# Reading a nanobody's interface with a STAS domain

Our target is a STAS domain-containing protein from Nocardioides: MELVDNDGAIELTGRLDGRSSAEVREALYDHIERHPDEDVRVDVTHVESIDVTALNLLAAAALKVRRAGGQVVLVGCSPALRRVVAYRGWRRLFRLERAASE

Our starting binder is a nanobody: QVQLVESGGGLVQAGGSLRLSCAASGITLNLFIVGWYRQAPGKERELVAGIDTSKGETYYADSVKGRFTISRDNAKNTVYLQMNSLKPEDTAVYYCAAFPKDNIMAEYWGQGTQVTVSS

In silico complex, binder last:
């Protein structure tokens, strides 16, 4: 799993599991501290797999962002990820956007 | 080969009940997040109910809460949807879907079973 933190967006590539999701969580929390009340964009277009542990960590981070006055924006979600987000009732917790055209 | 086979659909009068079954082969459903989805003609497929097999946690859409119950039988590798107090608005093709817990971006779908609720 690779993480690139651009000012205003976090880009993820590869496989998200428990250890790599802890790195993502820390990046999100650091971003919130630097940019309170702002939306946090997380680009998952190039993510190959996410386990349940990783998804739960993302949801916990998204709740913290919401309490700080922003919202996590998931960019480039696969159809399966969209359905699991709906299954958990997290439609108000995440905002889903299409990946930009390359 | 992974297969999910839905059964139990049919025609029923409003106020009636049906129980849908989703029987799996080629996978063990207790390692999956499992959901029931439905699609009415001209509408998008929507989540109806789901179950997290590791914690037993369930989810229901607001439109079915209190009327539908999702459950599982691990010995039969089957997930059920008990549908009570059916309404014409519940008319749709019902699909079973399974998402592996180690990669929820993968998905397996059944072919669907028709449920028709007459007034």
């Amino acid at each position: 799993m690779e993480l690139v933190d651009n000012d205003g967006a976090i880009e993820l590539t590869g496989r998200l599991d428990g250890r790599s999701s802890a790195e993502v969580r820390e990046a999100l929390y650091d971003h919130i501290e630097r940019h309170p009340d702002e939306d946090v964009r997380v680009d998952v277009t190039h993510v190959e797999s996410i386990d349940v542990t990783a998804l739960n960590l993302l949801a916990a981070a998204a709740l913290k962002v919401r309490r700080a006055g922003g919202q996590v924006v998931l960019v480039g979600c696969s159809p399966a990820l969209r359905r699991v987000v709906a299954y958990r009732g997290w439609r108000r917790l995440f905002r889903l956007e299409r990946a930009a055209s390359e | 080969q992974v297969q999910l086979v839905e059964s139990g659909g049919g025609l029923v009068q409003a106020g009636g009940s049906l129980r849908l079954s989703c029987a799996a082969s080629g996978i063990t459903l207790n390692l999956f997040i499992v959901g029931w989805y439905r699609q009415a003609p001209g509408k998008e497929r929507e989540l109806v109910a789901g179950i997290d097999t590791s914690k037993g946690e369930t989810y229901y859409a607001d439109s079915v809460k209190g009327r539908f119950t999702i459950s599982r039988d691990n010995a039969k590798n089957t997930v059920y949807l008990q549908m009570n107090s059916l309404k014409p608005e519940d008319t749709a093709v019902y699909y079973c879907a399974a998402f592996p817990k180690d990669n929820i971006m993968a998905e397996y779908w059944g072919q669907g079973t028709q449920v028709t609720v007459s007034s």

The site has two neighbouring parts. One is a target loop, Val47 to Asp51, that leads into a helix at Val52 and offers backbone hydrogen bonds to the binder's CDR3. The other is a helix bearing Ala80, Arg83, Val84 and Tyr87, met by all three CDRs and the framework. Numbering runs sequentially along each chain, without an antibody scheme.

All the structures here, and all judgements that binding rises, falls or holds, are computed rather than measured. We compare each mutant with the reference, the best design so far.

## Around the target's Tyr87

Would the binder bind better or worse after I33Y+D52N? Its Ile33 rests against target Tyr87, while its Asp52 makes a backbone hydrogen bond to that tyrosine and a salt bridge to target Arg88. Far worse, the prediction says, with no reliable placement on the target. Crowding by the new ring or loss of the charge could be responsible.

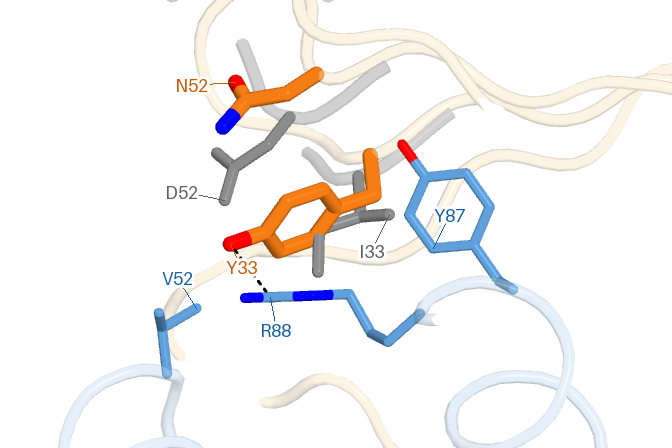
I33Y+D52N near target Val52, Tyr87 and Arg88, with old side chains gray, new ones orange and target residues blue. Dashes in these pictures mark polar contacts in a single prediction; the discussion ignores those that don't recur across predictions.

Can you tell whether D52V+I104V damages the interface? Besides Asp52, this changes binder Ile104, which bonds backbone to backbone with target Ile50 and nestles among Ile50, Leu55 and Val84. Yes, predicted binding suffers greatly, and no convincing complex emerges. Valine cannot make the salt bridge, but we cannot separate that loss from the shorter side chain at 104.

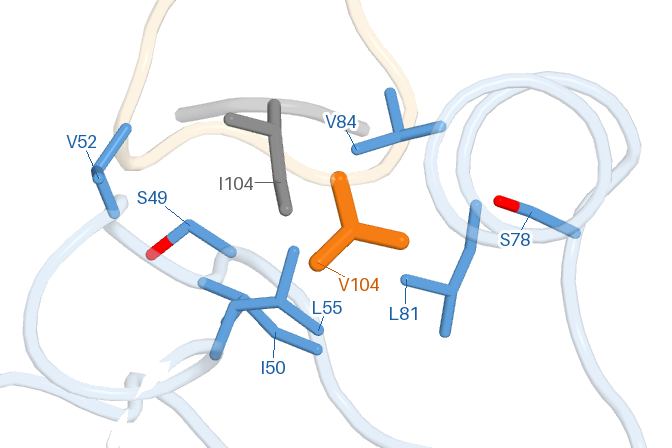
I104V overlaid on the reference pose, near target Ile50, Leu55 and Val84.

## CDR3 and the target loop

How would you characterise D102G+N103R? Binder Asp102 only grazes target Ile50 and Asp51, whereas Asn103 lies against target Ser49 and hydrogen-bonds to the Ile50 backbone. The predicted effect is strongly unfavourable, and the binding mode becomes uncertain. Glycine may loosen CDR3, and arginine may be too long to reproduce the hydrogen bond.

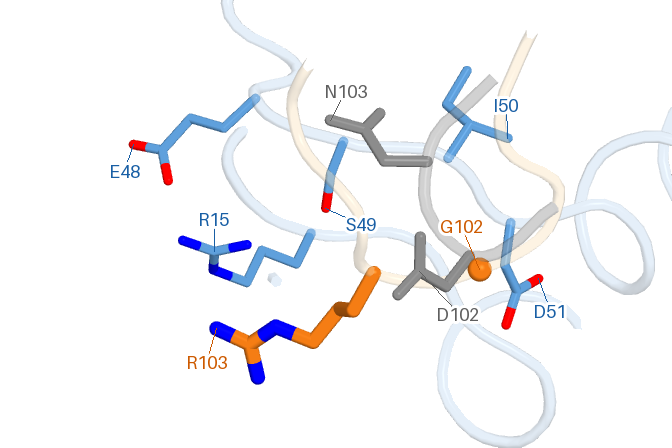
D102G+N103R overlaid on the reference pose, near target Ser49, Ile50 and Asp51.

Would swapping the reference for D52V+I104V+M105Y improve our hit? The added mutation replaces binder Met105, which stretches along target residues 47 to 50. No, it is a large predicted setback, without a dependable structure. The other two mutations already fare badly together, so we learn only that tyrosine does not rescue them.

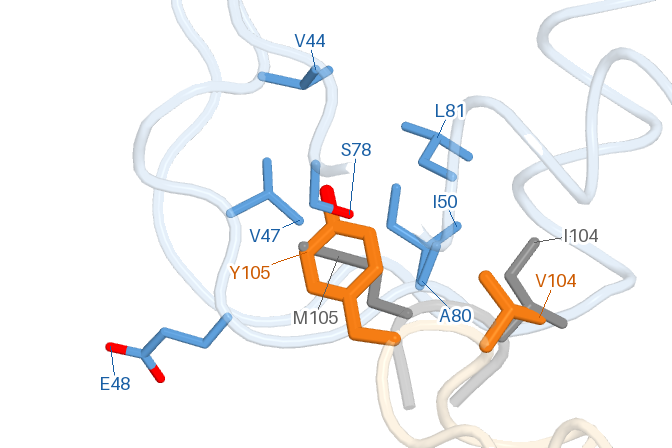
I104V+M105Y near target Val47, Ile50 and Leu81.

How would you rate F99V+N103E? Binder Phe99 covers target Ala80, Arg83 and Val84, while Asn103 holds the target loop. Most likely very harmful, since the model cannot settle on a complex. Valine may leave a gap over the helix, and glutamate lacks asparagine's side-chain hydrogen-bond donor.

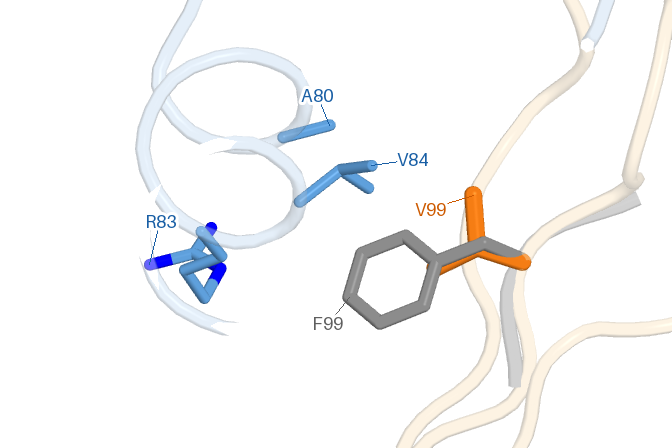
F99V overlaid on the reference pose, near target Ala80, Arg83 and Val84.

Is the M105L mutant a stronger or weaker binder than the reference? The methionine touches target Val47, Glu48, Ser49 and Ile50. Stronger, by prediction, so it becomes our reference. Leu105 keeps target Ser49 and Ile50 and trades the other two for Leu81, while binder Phe99 loses touch with target Ala80. A branched hydrophobic side chain probably fits better between loop and helix than flexible methionine.

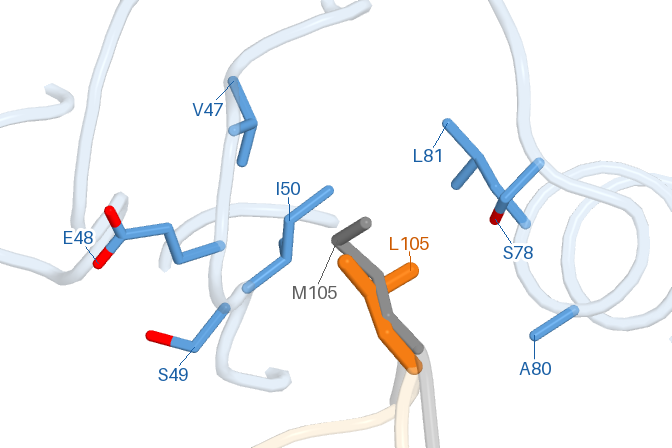
M105L near target Ser49, Ile50 and Leu81.

Would binding be better or worse after K101L? Binder Lys101 leans on target Val52, and their backbones share a hydrogen bond. Neither: predicted binding is similar, and we keep lysine. Leucine preserves both interactions, suggesting that the charge matters little. Elsewhere, binder Ile33 and Tyr59 lose their respective contacts with target Val52 and Gly89.

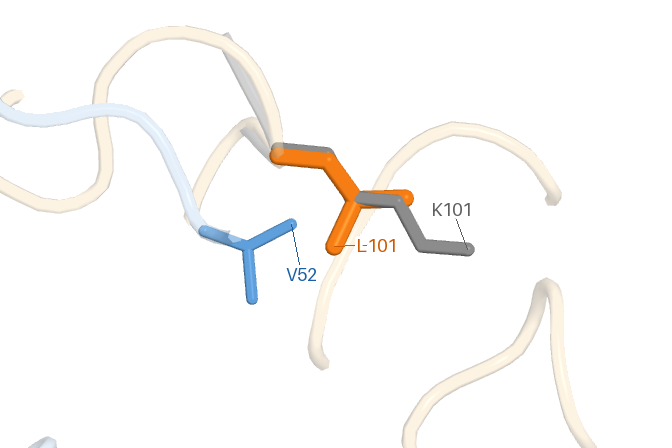
K101L beside target Val52.

Does Y59V+N103W damage the interface? Binder Tyr59 lies across target Tyr87, Arg88 and Gly89, and Asn103 bonds to the target loop. Yes, binding is expected to suffer badly, and the new contacts cannot be trusted. Losing a broad aromatic surface and forcing bulk against the loop are both plausible causes.

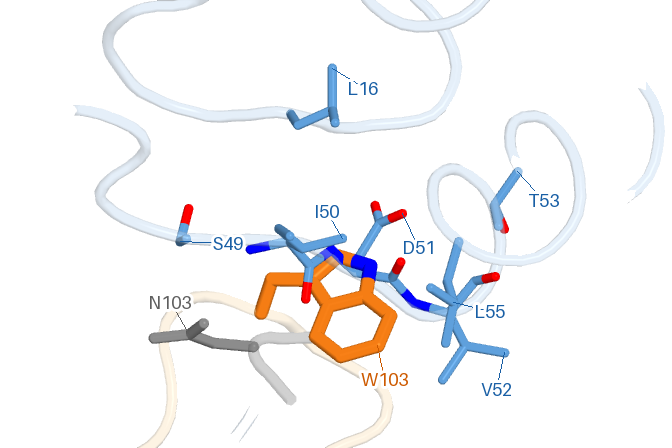
N103W overlaid on the reference pose, near target Ser49, Ile50 and Asp51.

What effect does I104W have on binding? The isoleucine occupies the hydrophobic patch of target Ile50, Leu55 and Val84. A strongly unfavourable one, in the model, which finds no clear docking position. Tryptophan is hydrophobic too, but probably too large to fit while the two backbones stay paired.

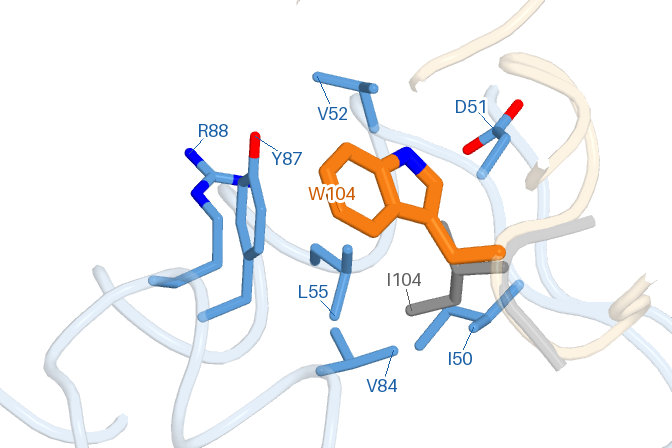
I104W near target Ile50, Leu55 and Val84.

## The CDRs across helix and loop

Would adopting G50T improve our hit? Binder Gly50 only brushes target Tyr87. No, it is a predicted setback. Thr50 finds no lasting contact and the binder shifts, parting its Ile33, Asp52 and Tyr59 from Tyr87. Its Tyr37 now meets that tyrosine, its Ile104 reaches target Val52, and its Glu44 forms a salt bridge with target Arg91, but these do not compensate. Glycine's value may be the room it leaves.

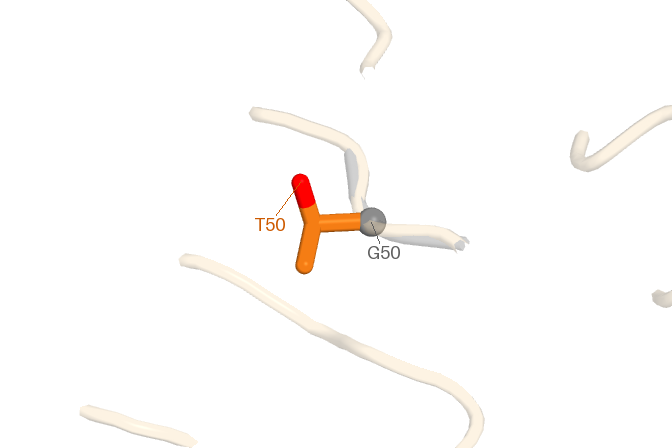
G50T with the old binder overlaid on the new pose and no target residue near enough to draw.

What rating would you give N103S? Here the asparagine touching target Ser49 and the Ile50 backbone changes alone. Very harmful, the prediction suggests, with no well-defined complex. Serine is polar but shorter, so it may not reach the backbone. Asparagine's particular geometry seems to matter, which could also help explain the earlier mutants at 103.

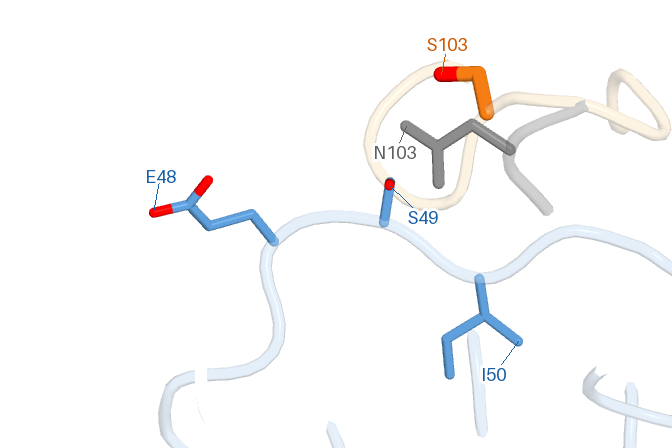
N103S overlaid on the reference pose, near target Glu48, Ser49 and Ile50.

Is V34Y+G50N+F99D stronger or weaker than the reference? Binder Val34 and Gly50 skim target Tyr87, and Phe99 sits on target Val84. Much weaker, by computation, and its placement is unresolved. A charge against hydrophobic Val84 could be costly, as could added bulk at the other two positions.

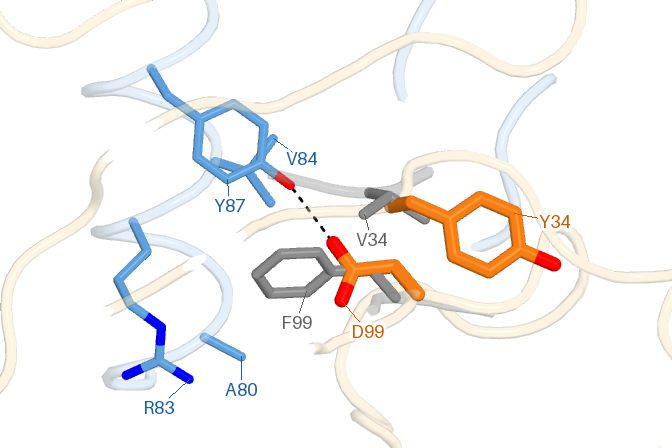
V34Y+F99D near target Arg83, Val84 and Tyr87.

Would the binder do better or worse after I33L+I104V? Its Ile33 touches target Val52 and Tyr87, and its Ile104 touches target Ile50, Leu55 and Val84. Better, the prediction says, and both mutations join M105L in the reference. Leu33 keeps its partners, Val104 gives up only Leu55, and binder Leu105 gains target Ala80. Subtle reshaping may let the surfaces settle together, though neither mutation can take sole credit. Since I104V is tolerated here, suspicion for its earlier failures shifts toward D52V.

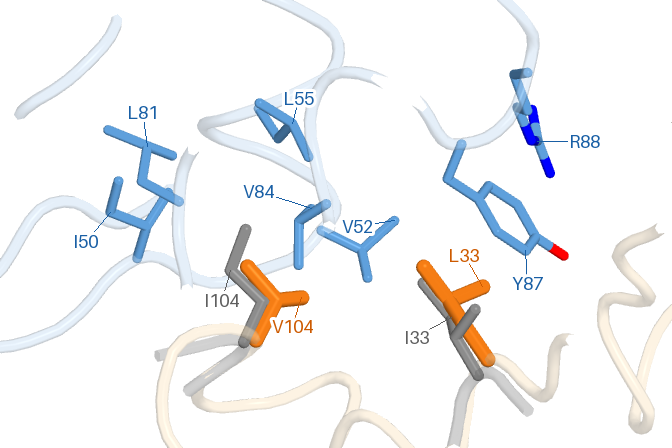
I33L+I104V near target Ile50, Val52, Val84 and Tyr87.

Would you say G50F+Y59I+D102N damages the interface? Binder Gly50 grazes target Tyr87, Tyr59 now contacts target Arg88 and Gly89, and Asp102 skirts the target loop. Yes, predicted binding suffers. Phe50 and Ile59 both touch Tyr87, Asn102 stays peripheral, and binder Phe99 and Leu105 gain contacts. However, the binder backbone at 51 and 52 loses its hydrogen bonds to Tyr87, and binder Tyr37 loses its bond to the target Arg83 backbone. The added packing apparently cannot replace them.

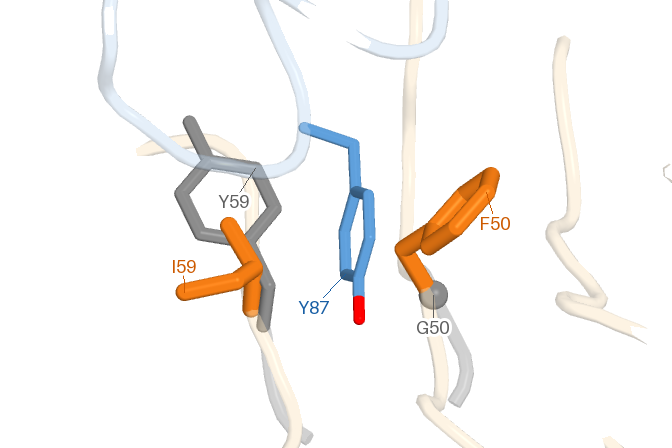
G50F+Y59I beside target Tyr87, with the old binder overlaid on the new pose.

How would you describe the effect of F32Y+I51L+K55D? Binder Phe32 and Lys55 have no persistent target contact, while Ile51 bonds to target Tyr87 through its backbone. Favourable: predicted binding improves, and all three enter the reference. Leu51 keeps the bond, and Tyr32 and Asp55 remain off the interface. Binder Val34 gains a backbone hydrogen bond to Tyr87, while binder Glu57 and Tyr59 let go of target Arg88. Tyr87 may be seated better, but the contacts do not reveal which mutation is responsible.

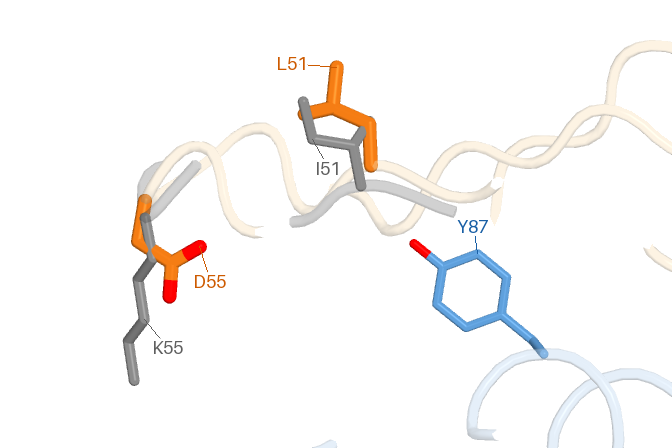
I51L+K55D with target Tyr87.

Would trading the reference for G35N+G50R+D102L improve our hit? Both binder glycines lightly touch target Tyr87, as Asp102 does target Ile50 and Asp51. No, it is a severe predicted setback. Asn35 and Arg50 find no stable partners, and Leu102 stays marginal. The binder shifts, bringing its Val104 onto target Val52 and its Trp109 onto Tyr87, but its Leu33 and Val34 lose Tyr87 and its Tyr37 loses the bond to target Arg83. Filling the space over the glycines probably displaces the tyrosine.

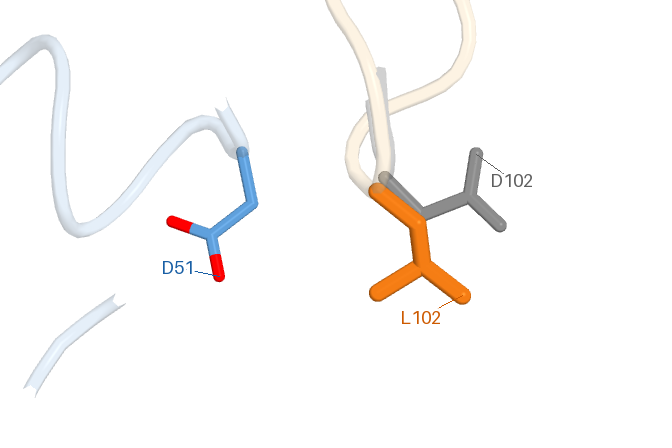
D102L beside target Asp51.

How does L33K+Y59T+L105S rate as a modification? Binder Leu33 contacts target Val52 and Tyr87, Tyr59 meets target Gly89, and Leu105 spans target Ser49, Ile50, Ala80 and Leu81. It is predicted to be very harmful, leaving no credible bound arrangement. Charged or small polar side chains presumably suit these largely hydrophobic contacts poorly, though we cannot apportion the blame.

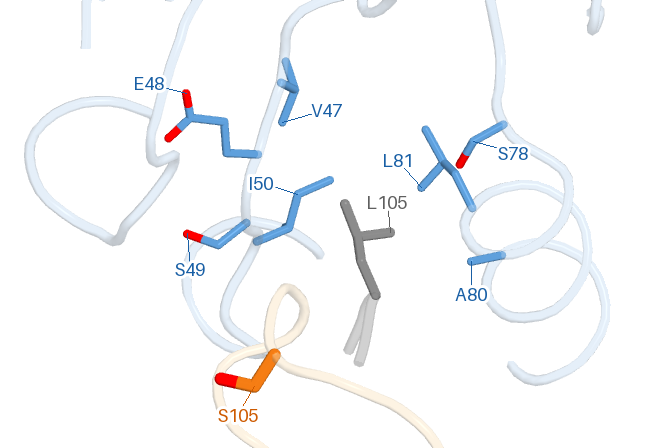
L105S overlaid on the reference pose, near target Ile50, Ala80 and Leu81.

Is K101T+N103M+L105K a stronger or weaker binder? Its mutations replace Lys101 at target Val52, Asn103 at the target Ile50 backbone, and Leu105 between loop and helix. Far weaker, the model indicates, with no reliable structure to inspect. Methionine cannot reproduce asparagine's hydrogen bonding, and lysine may bury a charge beside target Leu81.

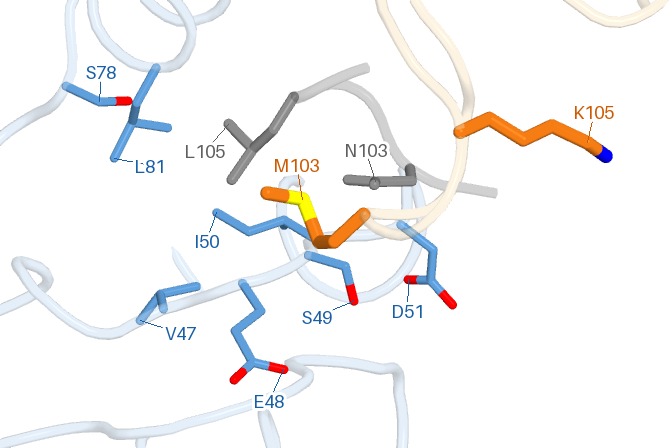
N103M+L105K overlaid on the reference pose, near target Ser49, Ile50 and Leu81.

## The whole interface

The best design carries F32Y+I33L+I51L+K55D+I104V+M105L. It is predicted to bind far better than the start, with a confidently modelled interface.

Its sequence is: QVQLVESGGGLVQAGGSLRLSCAASGITLNLYLVGWYRQAPGKERELVAGLDTSDGETYYADSVKGRFTISRDNAKNTVYLQMNSLKPEDTAVYYCAAFPKDNVLAEYWGQGTQVTVSS

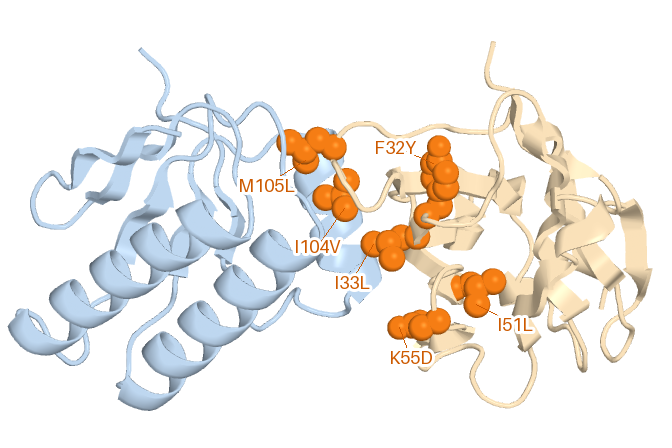
The final complex, with the target pale blue, the binder pale orange and side chains that differ from the start as orange spheres.

So what does this target want? Along its loop, the predictions favour a CDR3 whose backbone at 101 and 104 pairs with target Val52 and Ile50. They favour asparagine at binder position 103, a compact aliphatic residue at 104 and leucine at 105, while 101 accepts lysine or leucine.

On the helix, the favoured designs keep binder Phe99 over target Val84, and binder Tyr37, Glu107 and Trp109 around target Arg83, although none of these is tested alone. They surround target Tyr87 with aliphatic side chains at binder positions 33 and 47, backbone hydrogen bonds from 34 and 51, and the space left by glycines 35 and 50.

The predictions argue against replacing binder Asn103, adding great bulk at 104 or putting a side chain at 50. Less directly, combined mutations warn against replacing Asp52 or Tyr59, and against charges at 33, 99 or 105. Above all, they favour a close fit that preserves the hydrogen bonds to the target's loop and Tyr87.